# Side-chain swaps in an antibody Fv against Theileria peptidylprolyl isomerase

The target was a peptidylprolyl isomerase from Theileria, possibly a single domain of it.

Target sequence: MIQLDYAFPEDEEFLKKFEDVKLSTNLNMAIVNYKLNNFNDSIKHCNEVLSDYPDNLKALTRKAMSFMALCKLNEARSILMKILQLDENSEYAKKELERIKQIVTNK

Starting Fv, with heavy (HC) and light (LC) chains each numbered sequentially: VH: QVQLVESGGGVVQPGRSLRLSCASSGFTISGSIMHWVRQPPGKGLEWVAFIIVILDKIYYSDSVKGRFTISRDNSKNTVYLQMNSLRAEDTALYYCARETRAVTGGTRLQYWGQGTLVTVSS VL: EIVLTQSPSSLSASVQDRVTITCRASQVNSKYFAWFQQKPGKAPKLLIYAASKLASGVPSRFRGSGSGTDFTLTISSLQPEDFATYYCQQHGRKSVTFGGGTKVDIK

In silico complex, binder last:
Amino acid sequence: MIQLDYAFPEDEEFLKKFEDVKLSTNLNMAIVNYKLNNFNDSIKHCNEVLSDYPDNLKALTRKAMSFMALCKLNEARSILMKILQLDENSEYAKKELERIKQIVTNK
Amino acid sequence: QVQLVESGGGVVQPGRSLRLSCASSGFTISGSIMHWVRQPPGKGLEWVAFIIVILDKIYYSDSVKGRFTISRDNSKNTVYLQMNSLRAEDTALYYCARETRAVTGGTRLQYWGQGTLVTVSS
Amino acid sequence: EIVLTQSPSSLSASVQDRVTITCRASQVNSKYFAWFQQKPGKAPKLLIYAASKLASGVPSRFRGSGSGTDFTLTISSLQPEDFATYYCQQHGRKSVTFGGGTKVDIK
């Protein structure tokens, strides 16, 4: 029977619970900061999630919303394109990409 | 964007000490597992040490045990490698890397810095 | 404790070739087994984790497989950007081990 040097049963269970709490806490803080118009802080919490879960749609969506609110359209477009790559039926991403296109063409 | 930036490398004589730093951004090291991995010029990767920050559990490879000390400063989001009693065979590019856990409980050494070169030479 | 014997140490191949690299371990749990790609002057890049799972953004032509003590990395159709050095890696409880590396050169 081979035993691994890394994950003791107790340590692995603790680390999994820690990661779950970290994930939910950062997603919630991204929402709270967004609603408080703290868009850069919202992005920081989204980035904490994405550092572990690069394809997390909730974090990607909140980050895109925050970049739109900051009028950082190139950054928002990049994330919206990734959202469509992960979920081709995202109505949010489709609508926001069209809005960016209209903003750019009206200049 | 996760970024790891190593610093503190240089040329030193055998028996001397160096302290490497890994400044991190885009994530919080307090919830991370952080590694030092080295690569002698033209050779393969060699693991040096890791720290499970939340548990304060530290492990070293046999080749550096007793000479190197990993530490961290959570307020600066920085991990350190204190290298004492340096030898010629410690000459390498030293990478900092961040380990993340997979949803299924596996591990991933997903993020790496660019490395800092340590040369131990007379 | 854990020893990884990677073979071959180097190989030459043409674009479109199927390439197979093997890694034999003295002790292994596939949950903590990984493959890395490294190009000259660059940091290693994670390809495969948990023996068979593709890391984010890695092309599907890369495949990890294996059980027990024998693990393989397969590139189903070699591309020009795949000429690099590949490392296997095992995470133990108290240590990490890398294989010796396999350099894949253009034929």

All structures and binding effects described here were computed, and none was measured.

## Step 1: HC p.Phe27Asp + HC p.Gly105Arg

In the starting design, the initial reference, HC Phe27 grazed target Glu48 and Ser51, while HC Gly105 had no lasting contact. The pair was predicted to bind worse and was dropped. Asp27 hydrogen-bonded to Ser51 but sat near the like charge of Glu48, and Arg105 only brushed target Asp52. HC Arg98 lost its hold on Ser51. That loss or the repulsion may have been responsible.

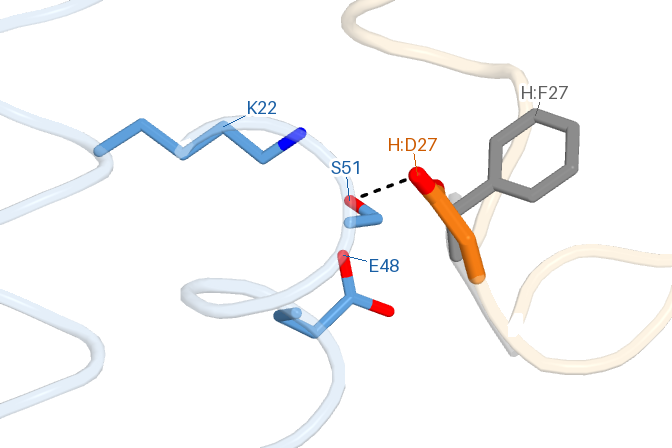
HC p.Phe27Asp near target Lys22, Glu48 and Ser51, with the old side chain gray, the new one orange and target residues blue. Dashes in these pictures mark polar contacts in a single prediction; the text goes by what most predictions agree on, which may be fewer bonds.

## Step 2: HC p.Thr28Phe + HC p.Arg108Met

HC Thr28 hydrogen-bonded to target Glu48 through both backbone and side chain, and HC Arg108 bonded to the backbone of target Asp52. Predicted binding was far worse, so both stayed. No reliable pose emerged. Each swap removed a polar partner for this acidic region, and either could have done the damage.

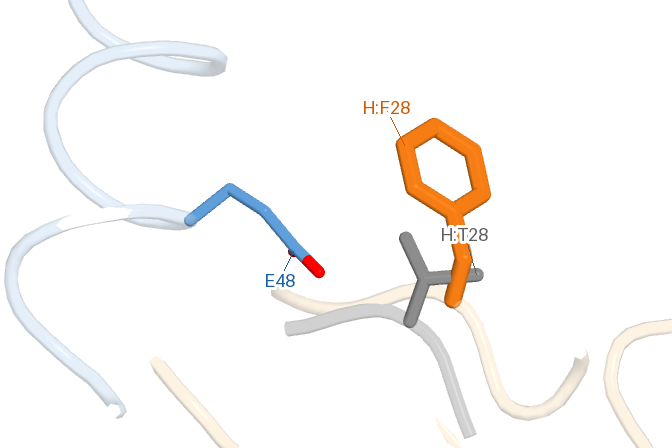
HC p.Thr28Phe beside target Glu48.

## Step 3: HC p.Thr28Asp

This swap changed only HC Thr28, the hydrogen-bond partner of target Glu48. The variant was predicted to bind about as well, leaving the reference in place. Asp28 hardly reached Glu48, but the pose shifted and HC Lys57 and Tyr59 engaged target Glu10, perhaps compensating.

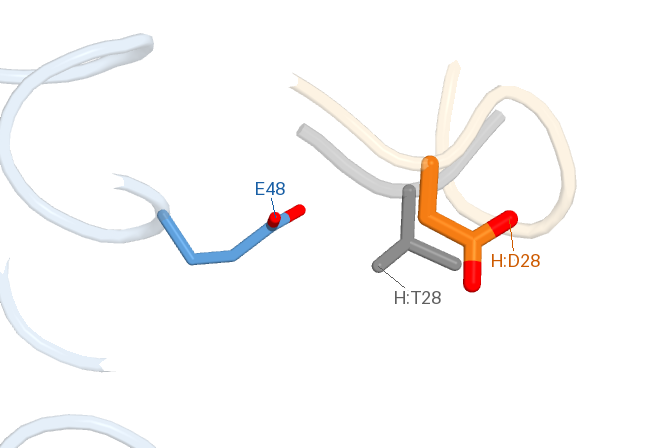
HC p.Thr28Asp beside target Glu48.

## Step 4: HC p.Tyr111Phe

HC Tyr111, in CDR-H3, rested against target Ser51 and hydrogen-bonded to its backbone. Predicted binding hardly changed, and tyrosine stayed. Phenylalanine kept the ring but lost the bond and only skimmed Ser51, suggesting that the hydroxyl was dispensable.

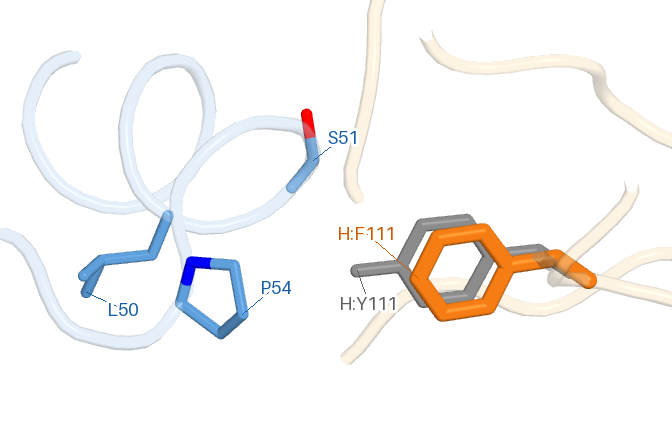
HC p.Tyr111Phe near target Leu50, Ser51 and Pro54.

## Step 5: HC p.Tyr111Asn

Here the same tyrosine against target Ser51 gave way to a small amide. The design was predicted to bind worse and was set aside. Asn111 made only glancing contact, the pose moved, and HC Arg101 lost its salt bridge to target Glu12. Since phenylalanine was tolerated, the ring probably helped seat the binder.

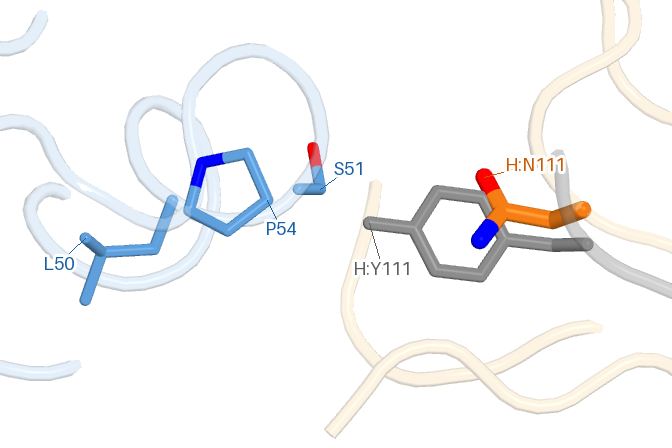
HC p.Tyr111Asn near target Leu50, Ser51 and Pro54.

## Step 6: HC p.Glu99Arg + LC p.Lys94Arg

HC Glu99 in CDR-H3 hydrogen-bonded to target Tyr6, and LC Lys94 in CDR-L3 lay against target Phe8. This combination was predicted to bind better and became the reference. Neither arginine held a consistent contact, and the shifted pose lost polar links from HC Arg101, Arg108 and Tyr111, so the contacts did not explain the gain. Added positive charge may have suited the acidic surface, but neither swap was tested alone.

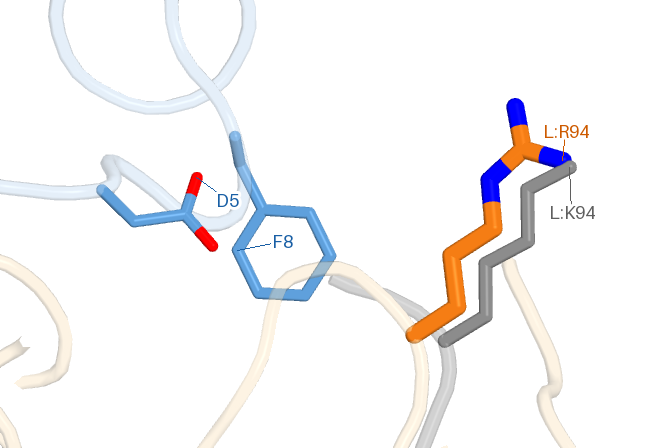
LC p.Lys94Arg near target Asp5 and Phe8.

## Step 7: HC p.Thr100His

In the new reference, HC Thr100 sat against target Asp52. With histidine, the Fv was predicted to bind worse, and threonine was retained. His100 kept that contact and added a hydrogen bond to the Asp52 backbone, while HC Leu55 left target Leu15. Losing that hydrophobic contact was probably not the whole explanation, and the extra bond evidently brought no net benefit.

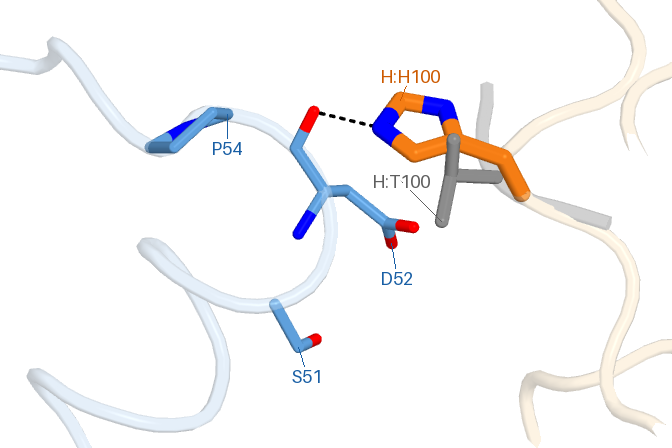
HC p.Thr100His near target Ser51, Asp52 and Pro54.

## Step 8: LC p.Tyr32Leu

LC Tyr32, in CDR-L1, hydrogen-bonded to target Glu12. The prediction showed little change in binding, and the swap was not adopted. Leucine leaned on target Asp5 and Tyr6 instead, apparently trading a polar bond for packing of similar value.

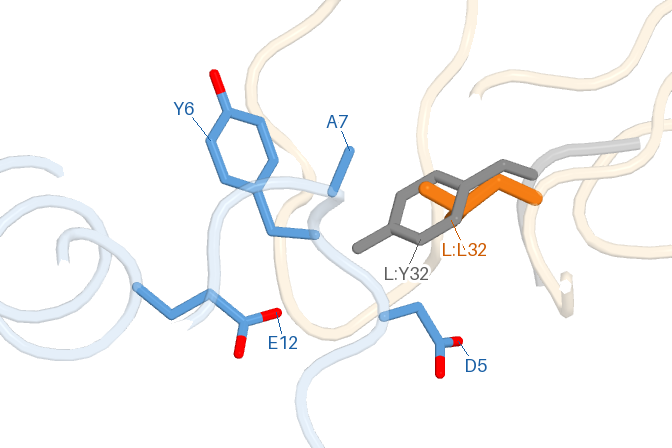
LC p.Tyr32Leu near target Asp5, Tyr6, Ala7 and Glu12.

## Step 9: HC p.Ile54Val + HC p.Ala102Ser

HC Ile54 in CDR-H2 contacted target Phe18, and the backbone of HC Ala102 bonded to target Glu19. Predicted binding stayed level, so the reference stood. The shorter valine still reached Phe18, whereas Ser102 lost the bond and just brushed target Tyr53. HC Arg101 regained its salt bridge to target Glu12, possibly offsetting that loss.

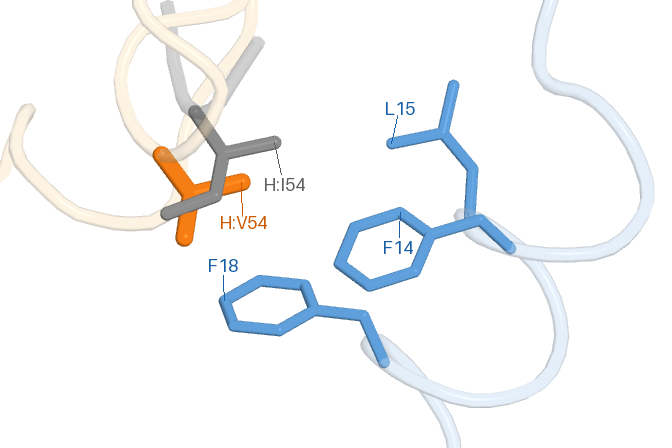
HC p.Ile54Val near target Phe14, Leu15 and Phe18.

## Step 10: HC p.Val103Trp + LC p.Asn29Tyr

HC Val103 nestled against target Glu12 and Leu15, and LC Asn29 against target Asp5. The pair was predicted to bind much like the reference and was not kept. Trp103 covered target Leu15 and Lys16 and made a backbone bond to Glu19. Tyr29 met target Leu4, while LC Tyr32 lost its bond to Glu12. Both rings found room, but gains and losses may have cancelled.

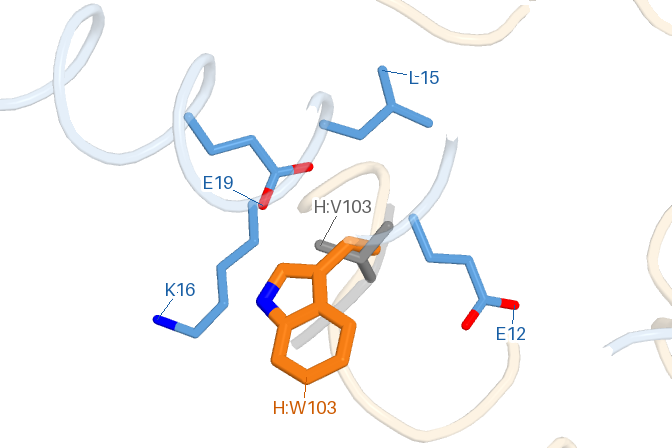
HC p.Val103Trp near target Glu12, Leu15, Lys16 and Glu19.

## Step 11: HC p.Arg98Thr

HC Arg98, at the base of CDR-H3, formed a salt bridge with target Asp52 and both touched and hydrogen-bonded to Ser51, despite lying near the positive Lys22. The threonine variant was predicted to bind far worse and was discarded. It gave no dependable pose. A short, neutral side chain presumably could not replace arginine's reach and charge.

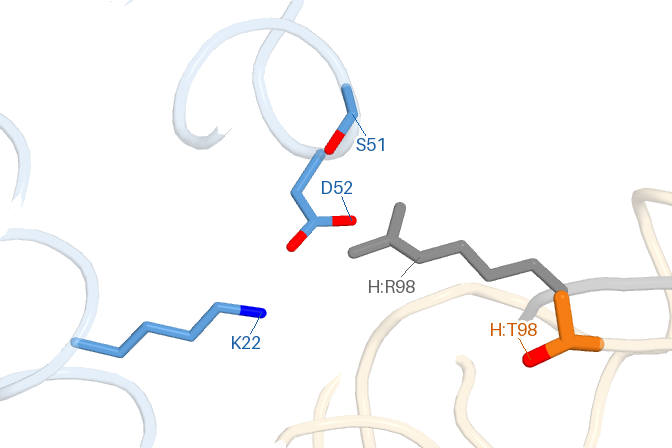
HC p.Arg98Thr near target Lys22, Ser51 and Asp52.

## Step 12: HC p.Tyr111Pro

In this reference, HC Tyr111 lay against target Ser51 without a hydrogen bond. Predicted binding fell sharply, so tyrosine remained. The complex could not be modelled with confidence. Proline removed the aromatic ring, as asparagine had, and may also have distorted the CDR-H3 backbone.

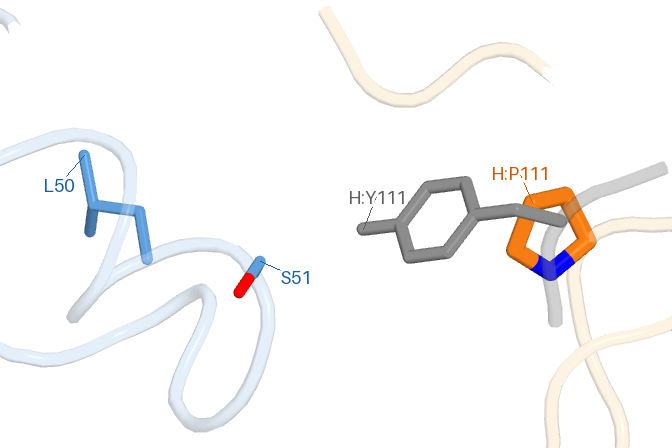
HC p.Tyr111Pro near target Leu50 and Ser51.

## Step 13: HC p.Val103Glu

This swap put an acid in place of HC Val103, which touched target Glu12 and Leu15. The result was predicted to bind better and took over as the reference. Glu103 settled against target Tyr53. HC Arg101 recovered its salt bridge to Glu12 and lay along target Lys16, while HC Ile33 picked up Leu15 as HC Leu55 released it. Glu103 formed no salt bridge itself, so the benefit probably came from rearranging the loop.

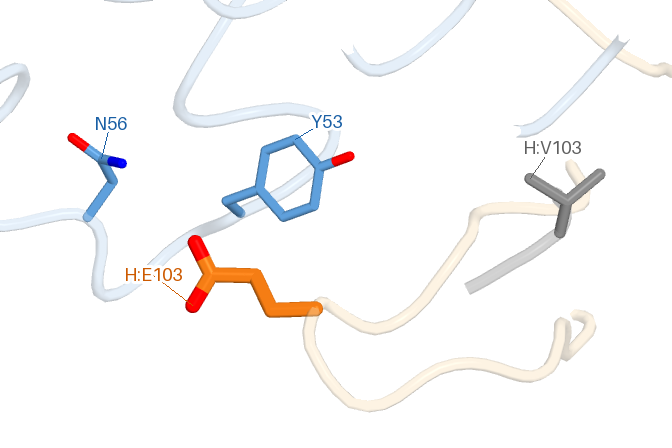
HC p.Val103Glu near target Tyr53 and Asn56, with the old binder laid onto the new pose.

## Step 14: HC p.Phe27Arg

HC Phe27, in CDR-H1, had only marginal contact with target Glu48 and Ser51. With arginine there, the design was predicted to bind far worse and was rejected. No credible pose was found, despite the nearby acids. Both charged replacements fared poorly, although aspartate came with another swap, so the phenyl ring may have supported the loop's shape.

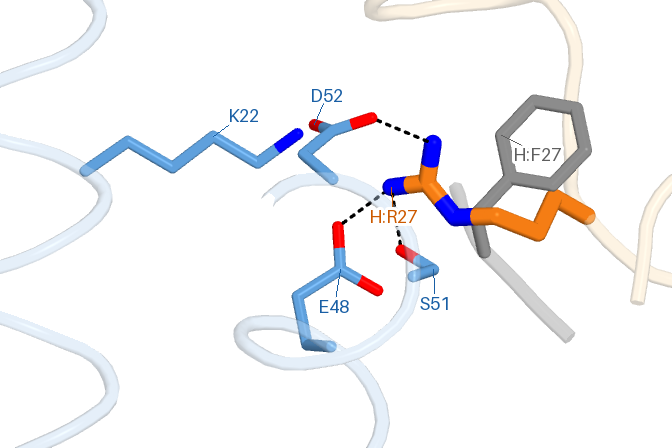
HC p.Phe27Arg near target Lys22, Glu48, Ser51 and Asp52.

## Step 15: HC p.Thr28Leu

HC Thr28 still held target Glu48 through its backbone and hydroxyl. Leucine was predicted to bind worse and was not carried forward. It touched Glu48 but made neither hydrogen bond. Given the tolerated aspartate and the poor result for the phenylalanine-containing pair, this position seemed to prefer a small polar residue.

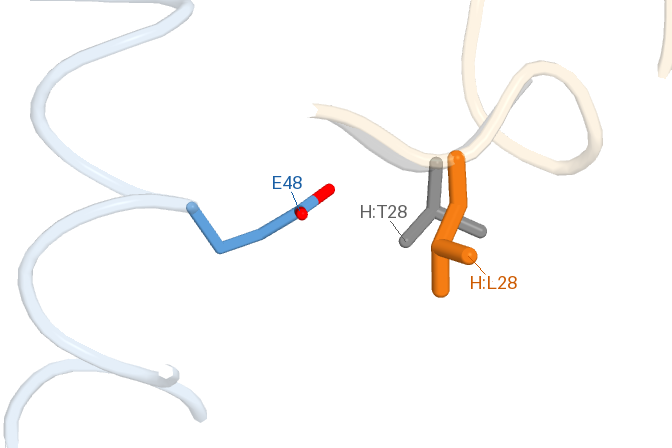
HC p.Thr28Leu beside target Glu48.

## The resulting design

The best design came from step 13 and carried HC p.Glu99Arg + HC p.Val103Glu + LC p.Lys94Arg. It was predicted to bind far better than the start, with moderate confidence in the interface.

Final sequence: VH: QVQLVESGGGVVQPGRSLRLSCASSGFTISGSIMHWVRQPPGKGLEWVAFIIVILDKIYYSDSVKGRFTISRDNSKNTVYLQMNSLRAEDTALYYCARRTRAETGGTRLQYWGQGTLVTVSS VL: EIVLTQSPSSLSASVQDRVTITCRASQVNSKYFAWFQQKPGKAPKLLIYAASKLASGVPSRFRGSGSGTDFTLTISSLQPEDFATYYCQQHGRRSVTFGGGTKVDIK

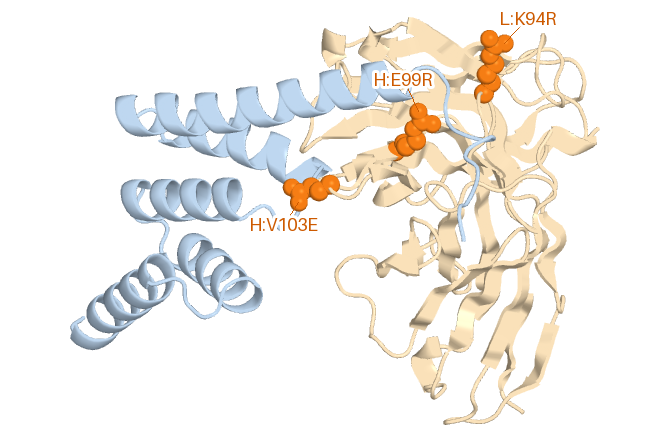
The final complex, with the target pale blue, the binder pale orange and side chains differing from the start as orange spheres.

## What this target wants from a binder

Around target Glu48, Ser51 and Asp52, the predictions favored arginine at HC 98, an aromatic ring at HC 111 and a small polar residue at HC 28. They also favored keeping HC Phe27, despite its scant contact.

In the final model, hydrophobic HC Ile33, Ile52, Ile54 and Leu55 covered target Phe14, Leu15 and Phe18. Positive side chains met the neighboring acids: HC Lys57 paired with Asp11, HC Arg101 with Glu12 and Glu19, and LC Arg94 with Glu10. Most of these were never swapped alone. Glutamate was favored at HC 103, against target Tyr53, and HC Arg99 only in combination with LC Arg94.

The predictions argued against shortening HC Arg98 to threonine, removing the ring at HC 111, charging HC 27, placing large hydrophobic residues at HC 28 or putting histidine at HC 100.